A tryptophan on a β-strand is the landmark of this site, which also takes in a neighbouring helix, several loops and a scattering of acidic side chains. The target is an antitoxin of the RelE/RelB toxin-antitoxin family from Thermoactinomycetaceae, or possibly one domain of it.

Target sequence: MLMQPALSTDVRKNWSEFFDMVVRGKPQAVQRNRDLAMFIALPHMREILKRYRFTLEIIQEDDGSFTGELQEVDLMWNTDSIDQLKKILAQDLMEYARNYMEEFNLHFHSPNRRDHFPYVLHVLIHDNLVDIVKLIDGDLERT

Starting nanobody: QVQLQESGGGLVQAGGSLRLSCAASGNDFSLNSMGWYRQAPGKEREFVAAISSTGLTNYADSVKGRFTISRDNAKNTVYLQMNSLKPEDTAVYYCASGGLKYWGQGTQVTVSS

Here is the predicted structure of the unmutated complex.
Amino acid sequence: MLMQPALSTDVRKNWSEFFDMVVRGKPQAVQRNRDLAMFIALPHMREILKRYRFTLEIIQEDDGSFTGELQEVDLMWNTDSIDQLKKILAQDLMEYARNYMEEFNLHFHSPNRRDHFPYVLHVLIHDNLVDIVKLIDGDLERT
Amino acid sequence: QVQLQESGGGLVQAGGSLRLSCAASGNDFSLNSMGWYRQAPGKEREFVAAISSTGLTNYADSVKGRFTISRDNAKNTVYLQMNSLKPEDTAVYYCASGGLKYWGQGTQVTVSS
């Protein structure tokens, strides 16, 4: 590993100083025996995750309803109210992200679900539904 | 990958009922939104019903109150209970994943007057 890891025993002895170095300095690697982990401050994680956003495709159905789909995570919803579509999808996305982490080994090691992980993580570092709606790009055109 | 197989279609008289099943194979069924679509001859495919990963349901206006979508995550199966069938419900019914990426091959429903 090109990054020099701190030993877990040294981190434990100097936890406050180590945490401050991560938050105010830079990402740190930690080693315990053969295992490696990384500590990354939330602002730096936001920089890594910022490109993981959701693309909403909308199809108007023959009955006048709207079907919306988030391309990156295979979520869809049909509604008569276009104004509510992003909110409903964001709500489903929040629940999906929670379920993904509750059953992480199942999802991360499943075909076609590993690639969802950075999107799931990006959702989970936000505080509320309003913030998650902002991660969803796409609307019907303003005409 | 998700593979979808519909069953339960057939011929039924107007006012009758049918229950369609969509068996999914593949991982993560419990996490996918699932939907039913239909296509009558000479018409575009249209939305019928959807069920979210958390069990929220939505229906096309033409089927509200008559059709019920449900899911059994233990069996990786989505159902469409169709009651009070009308001749205009005659179509091939397709099950689809939430992303509309995966479709079944369809099951024919024919409602005679």
């Amino acid at each position: 590993m090109l990054m020099q890891p701190a030993l877990s025993t040294d981190v434990r002895k100097n936890w406050s100083e180590f945490f401050d170095m991560v938050v105010r300095g830079k990402p740190q690697a930690v080693q315990r025996n053969r295992d490696l982990a990384m500590f990354i401050a939330l602002p730096h994680m936001r920089e890594i995750l910022k490109r993981y956003r959701f693309t909403l495709e909308i199809i108007q159905e023959d009955d006048g309803s709207f079907t919306g789909e988030l391309q990156e995570v295979d979520l869809m919803w049909n509604t008569d109210s276009i104004d509510q579509l992003k909110k409903i999808l964001a709500q489903d996305l929040m629940e999906y992200a929670r379920n993904y982490m509750e059953e992480f080994n199942l999802h991360f090691h499943s075909p076609n679900r590993r690639d969802h992980f950075p999107y799931v993580l990006h959702v989970l570092i936000h505080d509320n539904l309003v913030d998650i709606v902002k991660l969803i790009d796409g609307d019907l055109e303003r005409t | 990958q998700v593979q979808l197989q519909e069953s339960g279609g057939g011929l039924v008289q107007a006012g009758g009922s049918l229950r369609l099943s969509c068996a999914a194979s593949g991982n993560d069924f419990s996490l996918n939104s699932m939907g039913w679509y239909r296509q009558a001859p000479g018409k575009e495919r249209e939305f019928v019903a959807a069920i979210s990963s958390t069990g929220l349901t939505n229906y096309a206006d033409s089927v509200k109150g008559r059709f019920t979508i449900s899911r059994d995550n233990a069996k990786n199966t989505v159902y469409l209970q169709m009651n009070s069938l009308k001749p205009e419900d005659t179509a091939v019914y397709y099950c689809a994943s939430g992303g509309l990426k995966y479709w079944g091959q369809g099951t024919q429903v024919t409602v005679s007057s």

All structures and effects here are computed, so each verdict comes from a prediction rather than an assay. Numbering runs sequentially along each chain, without an antibody scheme. Mutations are always in the binder, and each variant is compared with its parent, the best design so far. The starting nanobody has no reliably predicted position on the target.

## Variant 1: two ends of the site

F29S, L31I, S53F and L100Y together are predicted to be beneficial. A defined complex appears. In CDR2, F53 lies against the target's helix at E95, Y96 and N99, and its backbone hydrogen-bonds to D92. In CDR3, Y100 rests on the target's I59 and T67 and hydrogen-bonds to E61. In CDR1, S29 only grazes the target and I31 makes no lasting contact. The new rings are plausible anchors, though no mutation is tested alone. This variant becomes the parent.

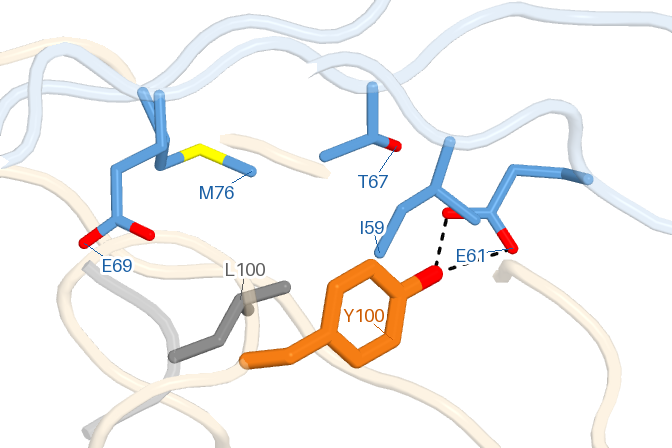
L100Y near target I59, E61 and T67, with the old side chain gray, the new one orange and target residues blue. Here and below, any dashes link polar atoms that lie close in one sampled model; the text counts only contacts that most of the models share.

## Variant 2: all three loops

Upon D28T, M34E, A50P and Y100I, the complex is predicted to form about as readily. T28 gives up the backbone hydrogen bond to target S110, and I100 loses the tyrosine's contacts. Position 34 stays marginal, while P50 shifts from target M76 to W77 and N78. Binder F47 picks up M76, so gains may offset losses, or the lost contacts may matter little. The parent stays.

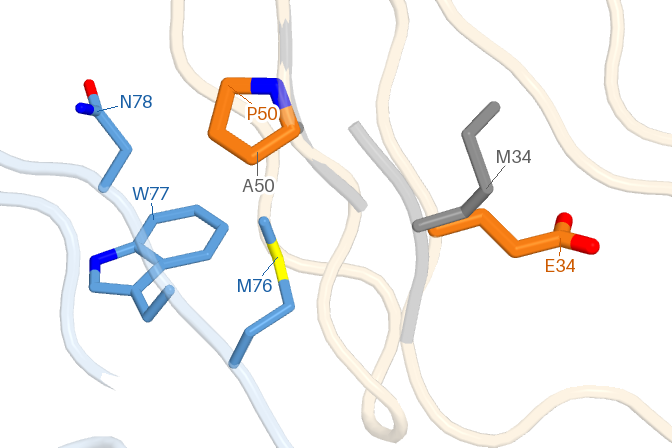
A50P and M34E beside target M76, W77 and N78.

## Variant 3: along the strand

For S33N, S52V, N58T and G98L, the predicted verdict is a greatly impaired binder. No dependable binding position remains. In the parent, S33 hydrogen-bonds to the backbone of target M76, S52 and N58 lie against W77, and N58 bonds to both the backbone and side chain of N78. G98 hardly reaches the target. Such hydrogen bonds depend on side-chain length and shape, so disturbing them is a plausible cause, although the blame cannot be divided.

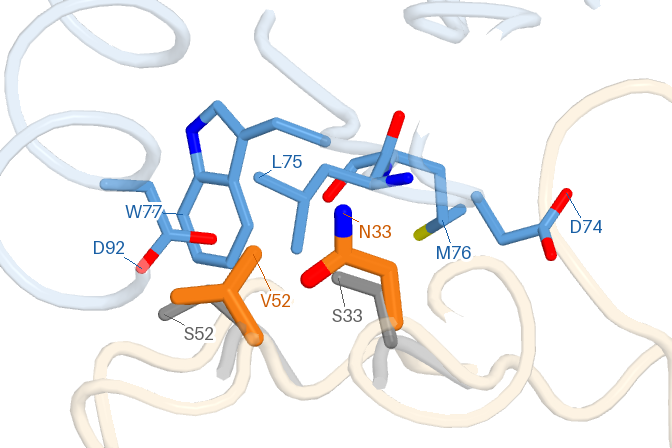
S33N and S52V near target L75, M76 and W77, with the variant laid onto the parent's pose.

## Variant 4: across CDR2

The combination S52D, F53T, L56F and N58S likely disfavors complex formation, and strongly. Again the model cannot place the binder with confidence. The parent's S52, L56 and N58 all meet target W77, so this variant rebuilds the tryptophan's surroundings while removing the ring from the helix. It also puts a carboxylate near an acidic surface. Any of these could contribute.

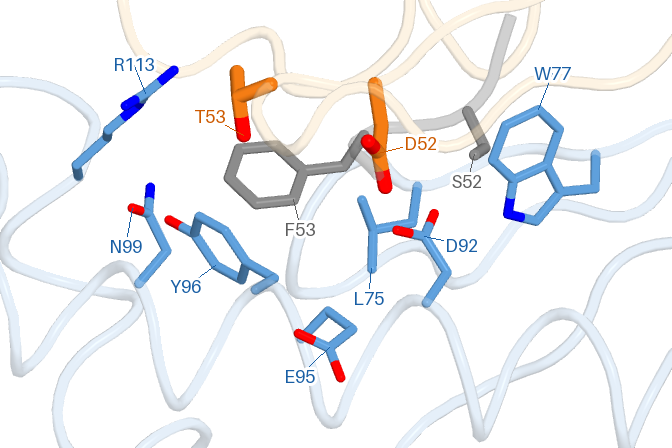
F53T and S52D near target W77, D92, E95 and Y96.

## Variant 5: positions 30, 51, 52 and 56

Were the binder to take on S30Y, I51F, S52T and L56R, the expected result would be a loss of binding. The arrangement of the complex becomes uncertain. In the parent, S30 lies against target R113 and bonds through its backbone to N112, while I51 only brushes W77. Trading the leucine on W77 for a charged arginine may be costly, as may a ring at position 30, but neither is isolated.

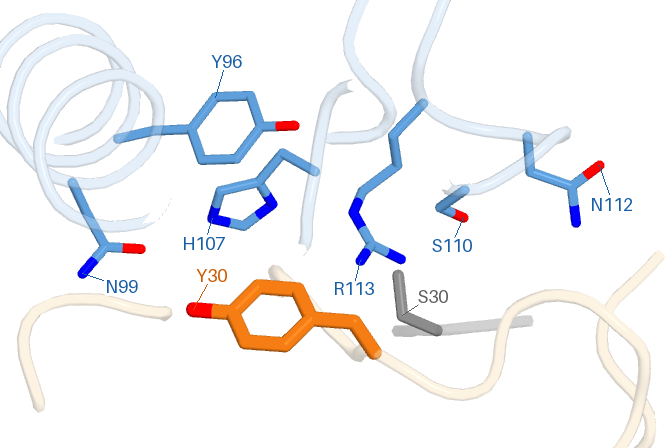
S30Y beside target S110, N112 and R113.

## Variant 6: beside the helix

S30T, S52H, T54V and Y102R are together predicted to be detrimental. The binder still docks, but H52 leaves target W77 for L75 and Y96. V54 touches N99 and loses the threonine's hydrogen bonds to D92, as suits a side chain with no hydroxyl. T30 keeps target R113 but drops the bond to N112, and R102 finds no steady partner. The loosened hold on W77 and D92 is a reasonable explanation.

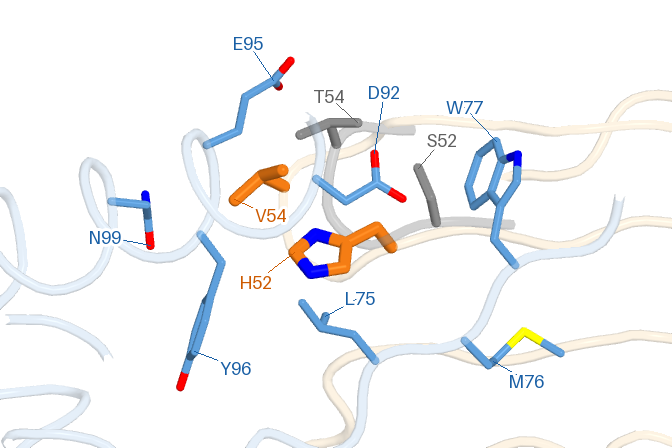
T54V and S52H near target W77, D92 and Y96.

## Variant 7: positions 30, 52, 54 and 100

Upon S30K, S52T, T54S and Y100L, the modelled complex forms about as readily as the parent's. K30 preserves the contacts with target N112 and R113, T52 stays on W77, and S54 keeps the hydrogen bonds to D92. L100 abandons target I59, T67 and E61 for E69. The tyrosine thus appears dispensable, and S52T is unlikely to explain variant 5 by itself. The parent is unchanged.

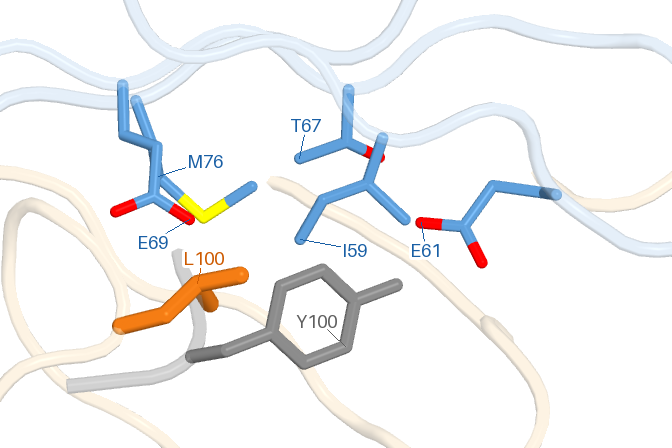
Y100L among target I59, E61, T67 and E69.

## Variant 8: position 50

A50K yields a binder predicted to be severely impaired. The parent's alanine sits against target M76, and with lysine no convincing complex is found. Since proline was tolerated in variant 2, the space probably accepts a compact nonpolar residue but not a long, charged one.

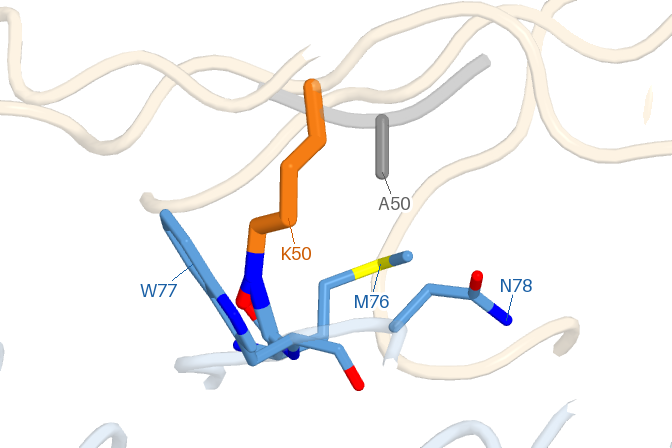
A50K beside target M76, W77 and N78.

## Variant 9: position 53

F53M likely disfavors complex formation. The phenylalanine covers target E95, Y96 and N99, whereas the methionine variant has no well-defined binding position. Methionine is also hydrophobic, so this stretch of helix seems to call for a flat, rigid ring in particular.

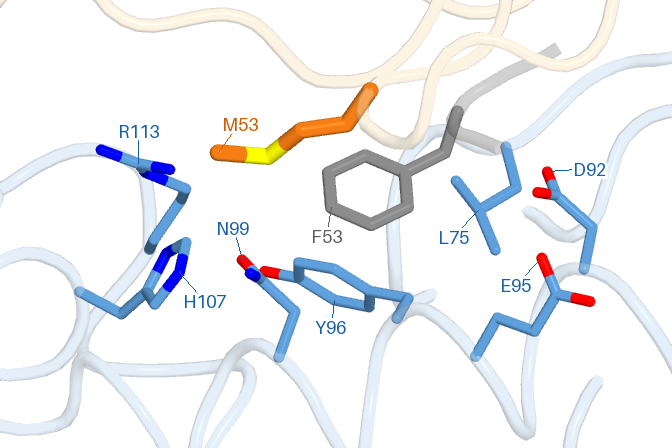
F53M facing target E95, Y96 and N99.

## Variant 10: position 51

With I51K, the expected result is weaker binding. The model no longer settles on a complex, yet the isoleucine only skims target W77, so lost contacts explain little. This position usually points into a nanobody's own core, where a charge could unsettle CDR2.

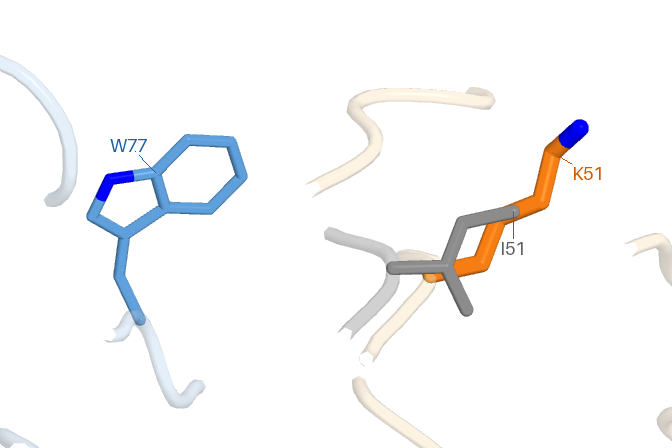
I51K near target W77.

## Variant 11: a hydroxyl on the ring

F53Y is predicted to be beneficial. The tyrosine retains the packing on target E95 and Y96 and the backbone bond to D92. It also packs on L75 and D92 and hydrogen-bonds to N99. Elsewhere, binder S33 releases L75, and S30 trades packing on target R113 for a backbone bond. A ring with a polar tip seems well matched to this partly polar helix. The variant becomes the parent.

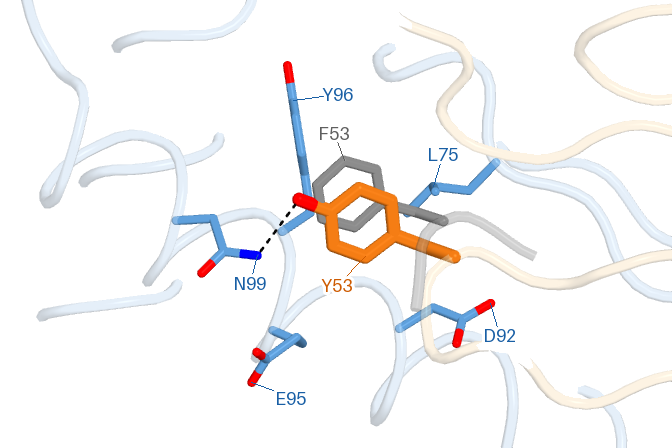
F53Y among target L75, D92, E95, Y96 and N99.

## Variant 12: positions 51 and 54

Upon I51Y and T54S, the complex is predicted to form more readily. Y51 remains at the fringe of target W77, and S54 keeps a hydrogen bond to D92 while shedding the threonine's other contacts. Binder N32 gains a bond to target D74, but K101 loses its salt bridge there. These contacts do not clearly account for the gain. Both mutations are carried forward.

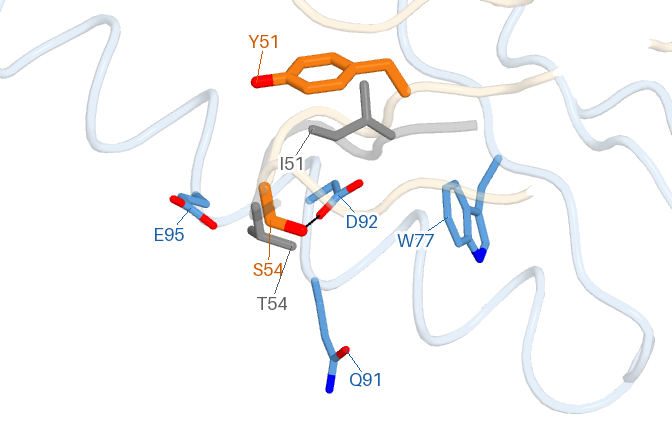
T54S and I51Y near target W77, D92 and E95.

## Variant 13: position 98

G98R gives a binder that is improved in the prediction. Where glycine scarcely touches the target, arginine lies along E69 and Q71 and hydrogen-bonds to the Q71 backbone. Binder V2 also comes to rest on target D74. Arginine's reach probably fills unused space, and its charge may suit the acidic neighbourhood, although no salt bridge is seen. This is the new parent.

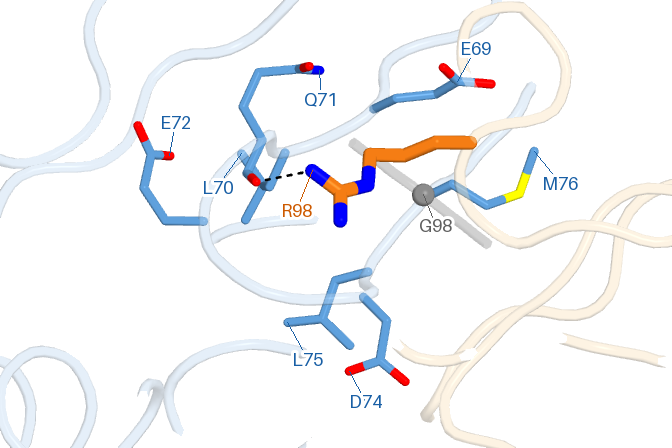
G98R beside target E69, Q71 and D74.

## Variant 14: moving the charges

The set N32R, L56I, R98N and Y100R likely disfavors complex formation by a wide margin. R32 and R100 form salt bridges with target D74 and E61, respectively, and I56 stays on W77 while reaching I88. However, R32 approaches the like-charged target R113, N98 loses the hold on E69 and Q71, and binder S33 loses its bond to the D74 backbone. The new ion pairs apparently cannot make up for these changes.

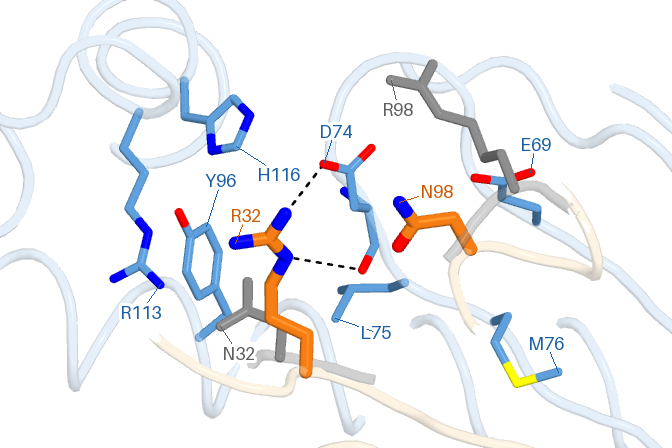
N32R and R98N near target E69, D74 and R113.

## Variant 15: position 32

Were the binder to take on N32Q, binding would be expected to weaken. Glutamine keeps target Y96 and reaches R113, but loses the asparagine's hydrogen bond and packing with D74. Binder V2 and S97 also leave D74, and Y37 loses its bond to target E69. Even with a new salt bridge from R98 to D74, the extra methylene seems to upset a close fit.

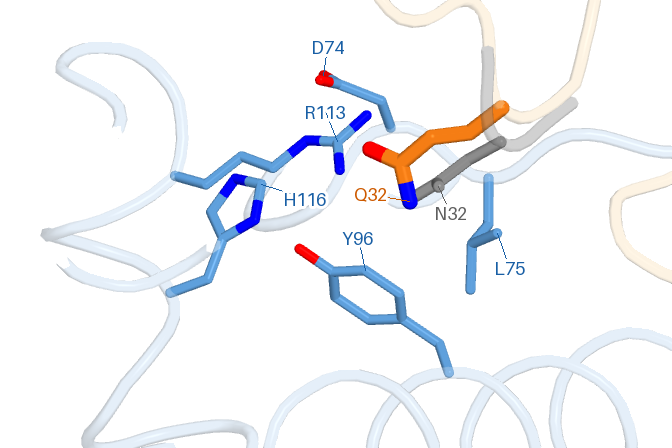
N32Q near target D74, Y96 and R113.

## What the target asks of a binder

The best design is variant 13, which carries F29S, L31I, I51Y, S53Y, T54S, G98R and L100Y. It is predicted to bind far better than the start, through a confidently modelled interface.

Final sequence: QVQLQESGGGLVQAGGSLRLSCAASGNDSSINSMGWYRQAPGKEREFVAAYSYSGLTNYADSVKGRFTISRDNAKNTVYLQMNSLKPEDTAVYYCASRGYKYWGQGTQVTVSS

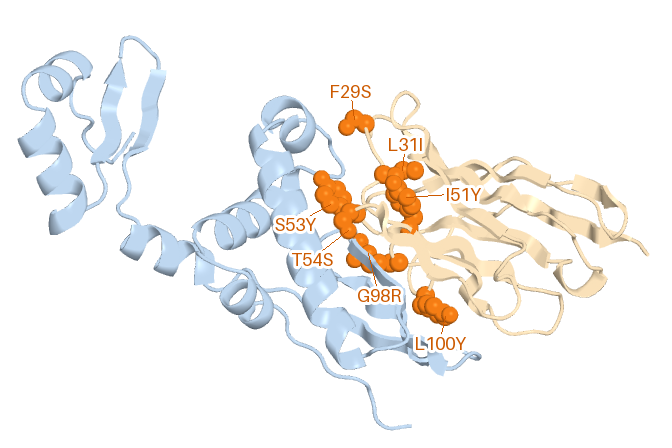
The final complex, with the target pale blue, the binder pale orange and side chains that differ from the start as orange spheres.

The predictions favor a close fit around target M76, W77 and N78. The binder supplies a compact nonpolar residue at 50, a small one at 52, leucine at 56, and hydrogen bonds from S33 and N58, though only position 50 is tested alone. Against the target's helix, they favor an aromatic ring at binder position 53, preferably tyrosine, with a small hydroxyl side chain at 54 to meet D92. On the acidic side, binder N32 suits target D74, and R98 reaches E69 and Q71. Binder positions 30 and 100 appear more forgiving.

The predictions argue against lysine at binder positions 50 and 51, giving up the ring at 53, lengthening N32, and rebuilding the surroundings of target W77 all at once. Despite the site's acidity, added positive charge is no general remedy, and it appears to help only where the side chain also fits.